A lone tryptophan, flanked on its strand by a leucine and an alanine, is the landmark of this target, a DUF1653 domain-containing protein from Faecalibaculum rodentium. Every structure and binding effect described here comes from computation, and none has been measured.

The target sequence, possibly one domain of the full protein: MSCIGFDTLHIGGQYRHFKGDVYTVIGAANDVDDMNSPLVVYMDASGILWARRLSDFMSEVDREKYPDADQDTRFKYIGERVEAV

The starting design, a 70-residue minibinder: QSTRRYNLIHRGPVPTDSVEEARRIRREELREIFGAPVTITSAEIIGPRRAEVVATVTPGPRFREVPPPD

In silico complex, binder last:
């Protein structure tokens, strides 16, 4: 079975982009013409929806372009909720 | 004229003990977010006040596919 598909994506989880912004993953979308290349749908703090290929979402930061990035992955899982207390 | 090539799959619990309420709540939430009809594919009680709902949405015109960012 695939170890990369929906089982590795934390739907409802918060992810930090390496440039600092935090997004919430809303779900995944199947491309009915290419079931091997699904998309991740995610939402920014303003409520705007975005999508990108799962392989791109899970990819590493381009260290040639961004050698000082504070994380190795383009998006880093940081939890399921904001801690209240 | 629009042809939709994507199905969004959403899975997650709704805080209720009622399967029918869970289906209604999740359908309305996703319909608001995506502006598109929602199909609930399953709903099951998985614990006290926890109903796991799986839904499929074919995104409407407000869905935006974005190229990979820098």
């Amino acid at each position: 079975m695939s170890c990369i598909g929906f089982d590795t994506l934390h739907i409802g989880g918060q992810y930090r982009h390496f440039k600092g912004d935090v997004y919430t993953v809303i779900g995944a979308a199947n491309d009915v013409d290419d079931m091997n290349s699904p998309l991740v749908v995610y939402m920014d703090a303003s409520g705007i929806l975005w999508a990108r290929r799962l392989s791109d979402f899970m990819s590493e930061v381009d260290r040639e372009k961004y050698p000082d990035a504070d994380q190795d992955t383009r998006f880093k899982y940081i939890g399921e909720r904001v801690e209240a207390v | 004229q629009s042809t939709r090539r994507y199905n969004l799959i959403h899975r997650g619990p709704v805080p209720t003990d009622s399967v029918e309420e869970a289906r209604r709540i999740r359908r309305e939430e996703l319909r608001e977010i995506f502006g598109a009809p929602v199909t609930i594919t399953s709903a099951e009680i998985i614990g006290p006040r926890r109903a796991e709902v799986v839904a499929t949405v074919t995104p409407g015109p407000r869905f935006r596919e974005v190229p990979p960012p820098d």

The model cannot place this starting binder on the target with confidence. Each mutant is made from, and compared with, the best design so far, called the incumbent.

## Mutant 1: positions 9 and 10

Problem: Ile9→Phe/His10→Trp puts larger aromatic side chains on the binder's first strand. What follows?

Solution: Predicted binding is stronger, and this mutant becomes the incumbent. The binder now has a defined placement, in which Phe9 forms a backbone hydrogen bond with target Ala28 and rests against Ala29 and Asn30. Binder Trp10 meets target Ile11. The rings plausibly cover nonpolar surface and help the strands pair, though neither substitution can be credited alone.

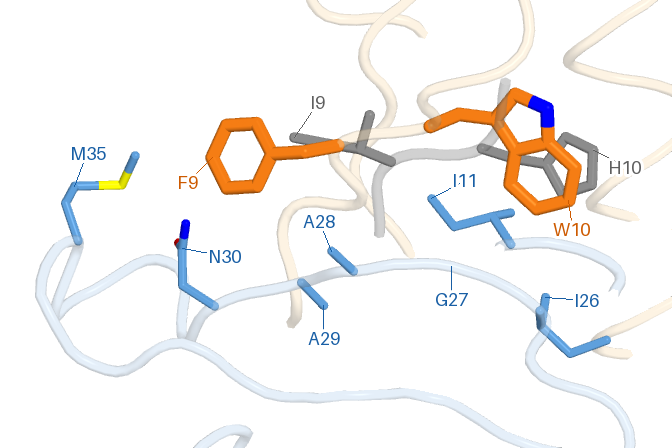
Ile9→Phe/His10→Trp, with old side chains in gray, new ones in orange, and target residues including Ile11, Ala28, Ala29 and Asn30 in blue. Only one of the repeated predictions is pictured each time, with dashes for its possible hydrogen bonds; some don't hold up in repeat predictions, and the text doesn't count them.

## Mutant 2: positions 34 and 63

Problem: How does the binder fare with Phe34→Asp/Phe63→Leu, in its helix and its C-terminal loop?

Solution: It is far less likely to bind, by the model. In the incumbent, Phe34 lies against target Val41 and Leu49, while Phe63 covers target Leu49, Trp50 and Ala51. The mutant has no reliable placement. A charge beside this nonpolar patch could be responsible, as could the loss of the ring at 63.

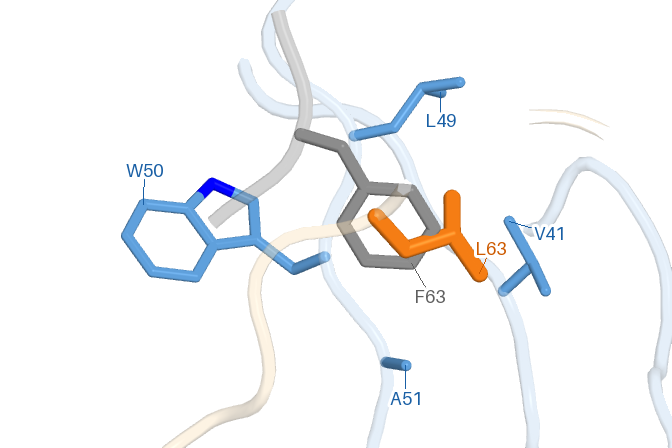
Phe63→Leu beside target Val41, Leu49, Trp50 and Ala51.

## Mutant 3: positions 33 and 63

Problem: Ile33→Gln/Phe63→Tyr adds an amide to the helix and a hydroxyl to the loop's ring. What is the effect?

Solution: The pair is predicted to weaken binding greatly. Binder Ile33 normally contacts target Ile26 and Leu49, and binder Phe63 shares that leucine. Burying polar groups there without partners would be costly, which may explain why the model no longer settles on a complex.

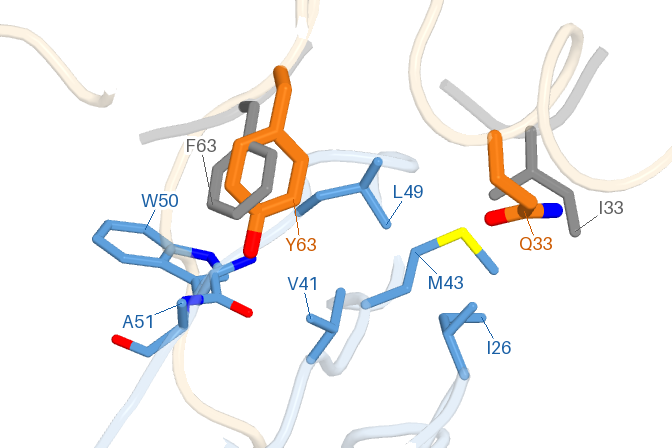
Ile33→Gln/Phe63→Tyr, laid onto the earlier pose, near target Ile26, Val41, Leu49 and Trp50.

## Mutant 4: positions 8 and 34

Problem: Leu8→Ile/Phe34→Tyr moves a side-chain branch on the first strand and adds a hydroxyl in the helix. Which way does the prediction go?

Solution: This mutant comes out far ahead in the prediction and takes over as incumbent. Binder Ile8 keeps the contact with target Val41, while Tyr34 leaves Val41 but stays against target Leu49. Elsewhere, binder Arg11 reaches target Phe6, Arg26 hydrogen-bonds to the backbone of target Ile26, and Arg64 pairs its backbone with that of target Ala51. Isoleucine's preference for strands might help seat the binder, but the substitutions are not tested separately.

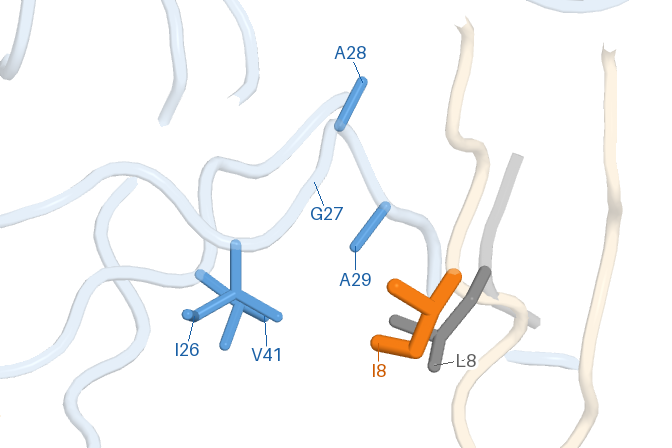
Leu8→Ile with target Val41 and the stretch from Ile26 to Ala29.

## Mutant 5: positions 67 and 68

Problem: What does Pro67→Val/Pro68→Met do in the C-terminal loop?

Solution: Predicted binding is much weaker, with no dependable placement. The incumbent's Pro67 leans on target Arg52, and its Pro68 lies against target Trp50 while hydrogen-bonding to Arg52 through the backbone. Proline restricts backbone motion, so this pair probably holds the tail in a shape that fits.

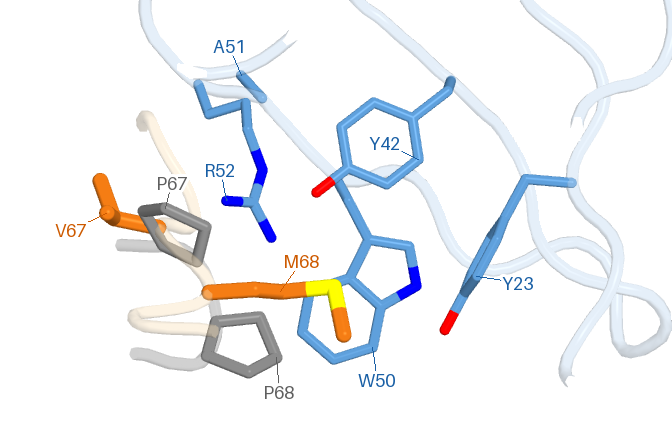
Pro67→Val/Pro68→Met near target Trp50, Ala51 and Arg52.

## Mutant 6: positions 52 and 62

Problem: Glu52→Pro/Arg62→Ala changes the binder's third strand and the loop beyond it. How does it compare?

Solution: It falls far behind in the prediction. Binder position 52 loses its contact with target Phe6, whereas Ala62 retains the backbone bond to target Leu49. Some contacts appear elsewhere, but binder Ile8, Arg26 and Pro67 let go of target Val41, Ile26 and Arg52, respectively. Proline lacks the amide hydrogen used in strand pairing, so a distorted binder sheet is one possible cause.

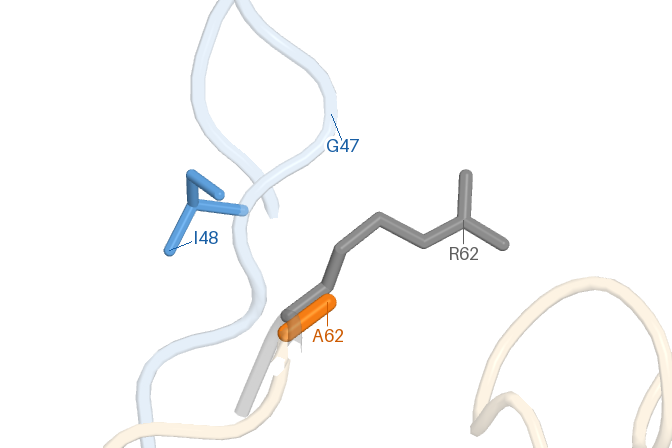
Arg62→Ala beside target Gly47 and Ile48.

## Mutant 7: positions 11, 33, 65 and 68

Problem: Arg11→Trp/Ile33→Met/Glu65→Val/Pro68→Asp spans strand, helix and loop. What is the net result?

Solution: Together they are predicted to weaken binding. Binder position 11 trades target Phe6 for Ile11 and Ile26, and position 68 trades target Trp50 and Arg52 for a salt bridge with Arg53. Met33 still meets target Leu49, and position 65 remains marginal. Despite gains at binder Tyr6 and Val66, its Ile8, Phe9 and Trp10 each lose a contact, suggesting that the first strand sits less well.

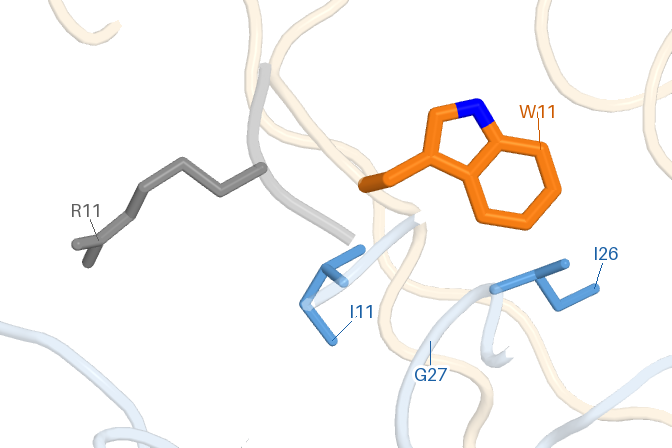
Arg11→Trp near target Ile11, Ile26 and Gly27, with the old binder laid onto the new pose.

## Mutant 8: positions 64 and 69

Problem: Arg64→Val/Pro69→Asp makes the C-terminal loop more negative. How does the model respond?

Solution: It finds binding far less likely and offers no trustworthy complex. Binder Arg64 ordinarily stretches over target Ile48 and Trp50, with backbone bonds to Leu49 and Ala51, whereas binder Pro69 only grazes target Arg52 and Arg74. Valine may be too short to cover the same surface, and losing the proline may loosen the tail.

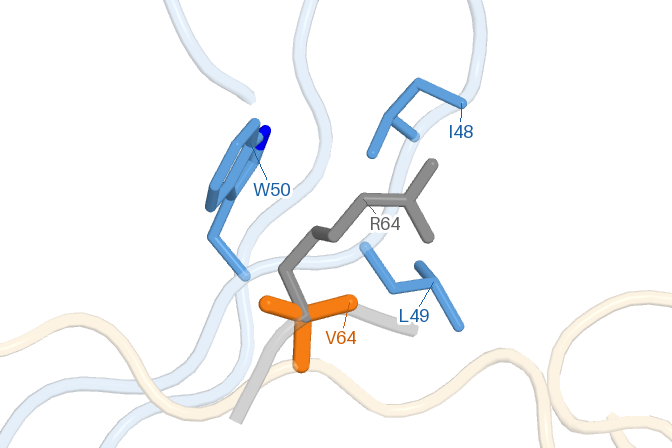
Arg64→Val alongside target Ile48, Leu49 and Trp50.

## Mutant 9: positions 33 and 67

Problem: Ile33→Ala/Pro67→Leu shrinks a helix side chain and enlarges one in the loop. What happens?

Solution: Binding is predicted to be far weaker, and the binder's position becomes uncertain. Alanine probably cannot fill the space Ile33 occupies against target Leu49. Leucine, though nonpolar, lacks the ring that may position Pro67 against target Arg52.

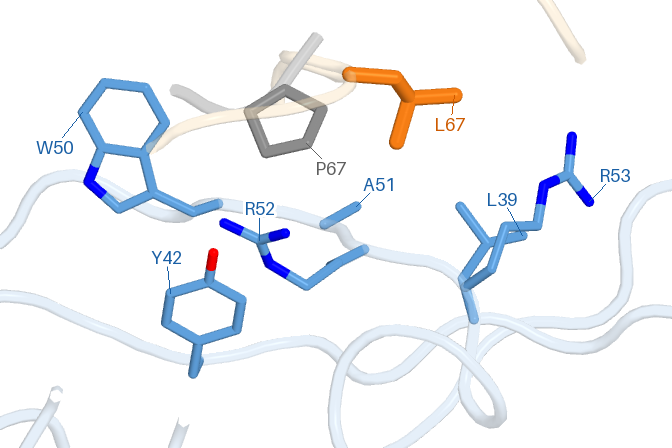
Pro67→Leu among target Tyr42, Trp50, Arg52 and Arg53.

## Mutant 10: positions 66 and 67

Problem: What comes of Val66→Ala/Pro67→Phe, a small residue next to an aromatic one in the loop?

Solution: The incumbent stays far ahead in the prediction, and the mutant cannot be placed reliably. Binder Val66 only brushes target Trp50, so suspicion falls more on the loss of Pro67 against target Arg52. Aromatic rings can stack on arginine, but here backbone shape may matter more.

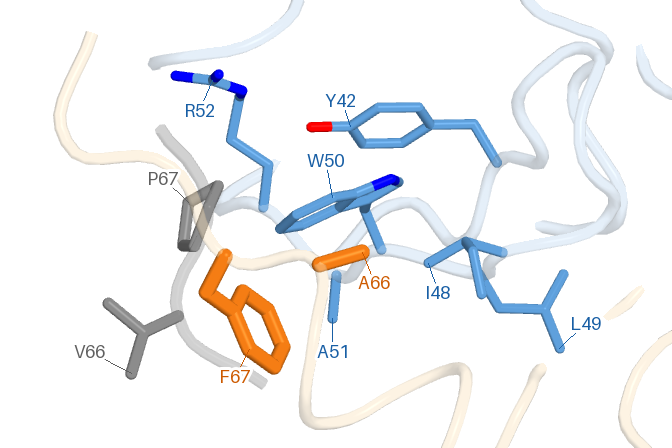
Val66→Ala/Pro67→Phe, laid onto the earlier pose, near target Trp50, Ala51 and Arg52.

## Mutant 11: positions 26 and 68

Problem: Arg26→Val/Pro68→Ala places compact nonpolar residues in the binder's helix and tail. Does it gain or lose?

Solution: It loses heavily in predicted binding, and no clear complex emerges. Valine cannot reproduce the side-chain hydrogen bond from binder Arg26 to the backbone of target Ile26. Alanine at 68 could in principle keep the backbone bond to target Arg52, but offers less rigidity and less surface for target Trp50. Either change could contribute.

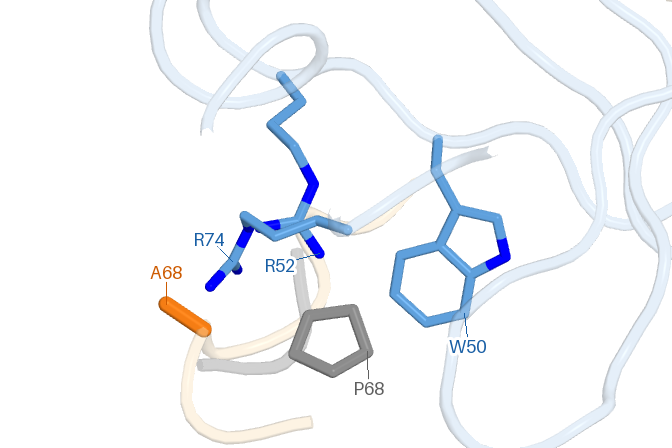
Pro68→Ala, laid onto the earlier pose, with target Trp50, Arg52 and Arg74.

## Mutant 12: positions 5 and 64

Problem: Arg5→Glu/Arg64→Glu reverses a loop charge near each end of the binder. What is the outcome?

Solution: The reversals are predicted to weaken binding sharply, leaving the placement unresolved. Binder Arg5 lies against target Val32 and bonds to its backbone, while Arg64 runs along target Ile48 to Ala51. Glutamate has the same backbone groups, so side-chain reach or charge is the likelier cause. Repulsion from target Asp31, next to Val32, is one possibility.

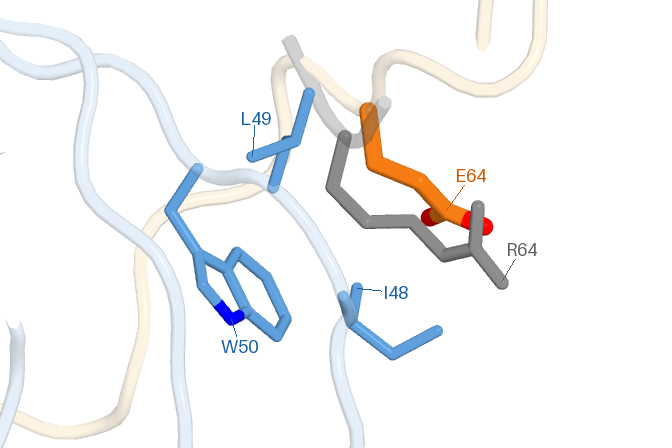
Arg64→Glu beside target Ile48, Leu49 and Trp50.

## Mutant 13: positions 11 and 68

Problem: Arg11→Met/Pro68→Trp adds hydrophobic surface to the first strand and the tail. How does it fare?

Solution: By the model, this mutant is much less likely to bind. Met11 meets target Ile26 instead of Phe6, and Trp68 finds no lasting partner. Binder Trp10 gains a backbone bond with target Ala28, but binder Ile8, Arg26 and Pro67 lose contacts. A large nonpolar side chain presumably helps only where it can be buried.

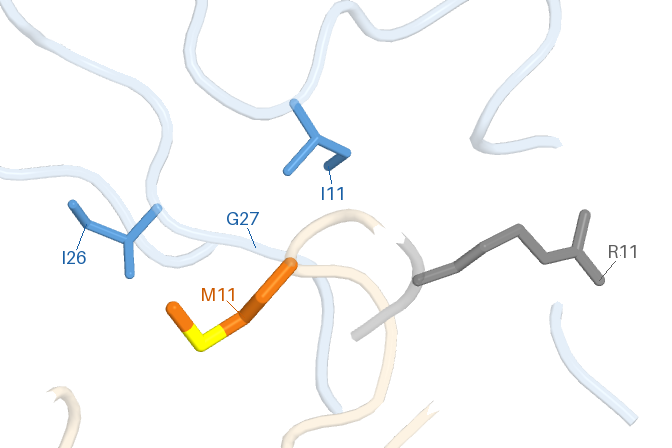
Arg11→Met near target Ile11, Ile26 and Gly27, with the old binder laid onto the new pose.

## Mutant 14: positions 69 and 70

Problem: What does Pro69→Glu/Asp70→Trp do at the binder's C-terminus?

Solution: Predicted binding drops steeply, and the model finds no convincing arrangement. Binder Asp70 normally forms salt bridges with target Lys19 and Lys65, hydrogen-bonds to target Tyr66, and uses its backbone to engage target His17 and Arg74. A small acid suits this basic niche. Tryptophan probably does not, and an acid at the lightly engaged position 69 does not rescue the mutant.

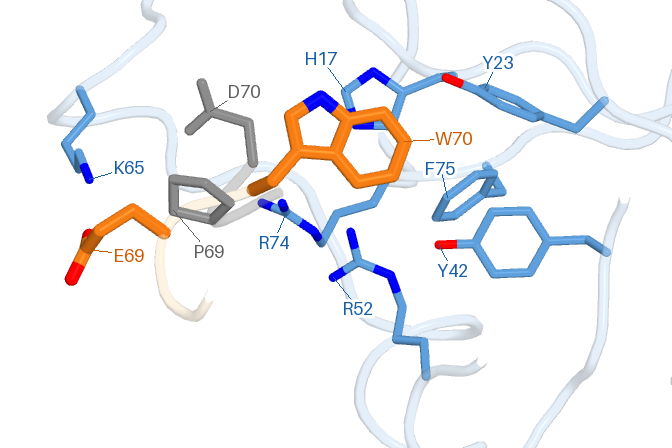
Pro69→Glu/Asp70→Trp among target His17, Arg52, Lys65 and Arg74.

## Mutant 15: positions 30 and 63

Problem: Leu30→Ile/Phe63→Met keeps a helix position and a loop position nonpolar. What changes?

Solution: The mutant comes out behind in the prediction. Binder position 30 loses its faint touch on target Ile26. Where Phe63 spans target Val41, Leu49 and Ala51, methionine reaches only Leu49, and binder Ile8 and Arg26 also lose contacts. Along with the leucine and tyrosine mutants, this suggests that a plain phenyl ring fits best at 63, although that position never changes alone.

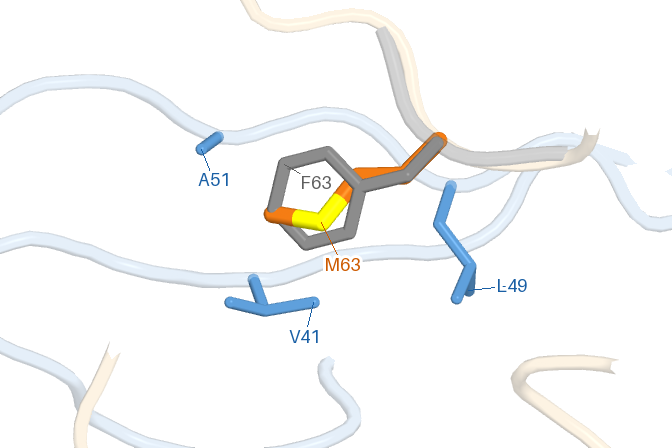
Phe63→Met facing target Val41, Leu49 and Ala51.

## Mutant 16: positions 18, 33, 34 and 66

Problem: Ser18→Asp/Ile33→Leu/Tyr34→Asn/Val66→Lys adds charges to two loops and changes adjacent helix residues. Where does it land?

Solution: The combination is predicted to strengthen binding greatly, making it the new incumbent. Leu33 reaches target Ile26 as well as Leu49, while Asn34 only skims Leu49, so a ring at 34 appears dispensable. Binder Asp18 has no persistent contact, and Lys66, like the valine, just brushes target Trp50.

Elsewhere, binder Arg11 gains a salt bridge with target Asp7, Tyr6 meets target Ala51, and Glu65 forms a backbone bond with target Leu49. In exchange, Phe9 leaves target Ala29 and Asn30, and Arg64 loses its bond to target Ala51. A better overall seating seems plausible, but no single substitution can claim the gain.

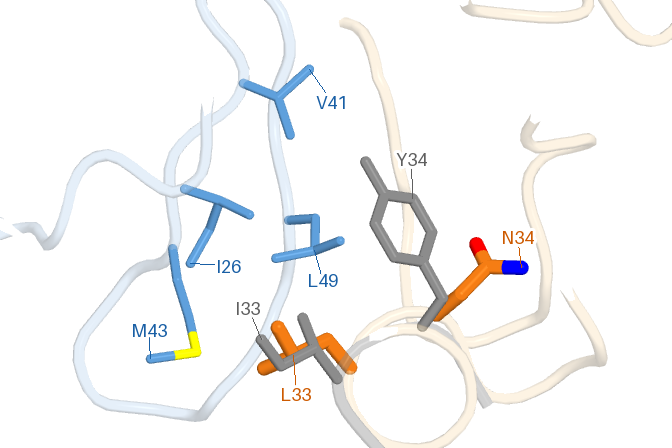
Ile33→Leu/Tyr34→Asn beside target Ile26, Val41, Met43 and Leu49.

## Mutant 17: positions 11, 13, 54 and 56

Problem: Arg11→Lys/Pro13→Arg/Val54→Ile/Thr56→Ile alters the first and third strands. What does the model predict?

Solution: Predicted binding is far weaker, so the incumbent stands. Lys11 keeps the positive charge yet loses target Phe6 and Asp7. Ile54 loses target Met1, Ile56 presses closer to target Val32, and position 13 stays out of contact. The binder shifts, with its Asn7 now pairing with target Val32 and its Phe9 with target Asn30. This slip in strand register may explain the decline, though the contacts do not reveal which substitution causes it.

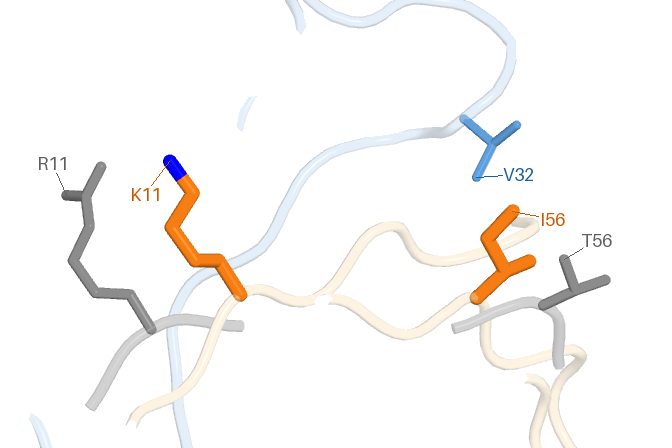
Arg11→Lys/Thr56→Ile and target Val32, with the old binder laid onto the new pose.

## What the target wants

The best design overall is mutant 16, which builds on mutants 1 and 4. It has a confidently modelled interface and far stronger predicted binding than the start.

Its sequence: QSTRRYNIFWRGPVPTDDVEEARRIRREELRELNGAPVTITSAEIIGPRRAEVVATVTPGPRFREKPPPD

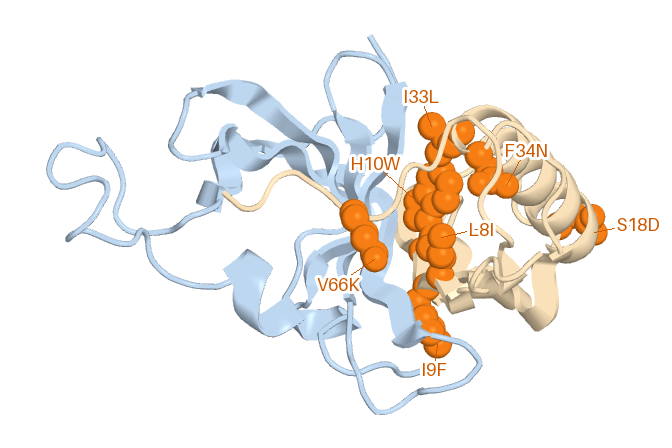
The whole final complex, with the target pale blue, the binder pale orange, and side chains that differ from the start as orange spheres.

The predictions favor backbone pairing along two stretches of the target, Ala28 to Val32 and Leu49 to Ala51. On the binder's first strand, they favor nonpolar Ile8 against target Val41, aromatic Phe9 and Trp10 against the target's N-terminal region, and Arg11 reaching target Phe6 and Asp7. The patch around target Leu49 suits a branched aliphatic residue at binder position 33 and phenylalanine at 63. In the binder's tail, they favor the long side chain of Arg64 over target Trp50, prolines at 67 and 68 by target Arg52, and a small acid at 70 near target Lys19.

Binder positions 18, 34 and 66 can accept polar residues. The predictions argue against polar or very small side chains at 33, proline at 52, and replacing binder Arg11, Phe63, Arg64, the tail prolines or Asp70. Because every mutant combines substitutions, each of these preferences remains an inference.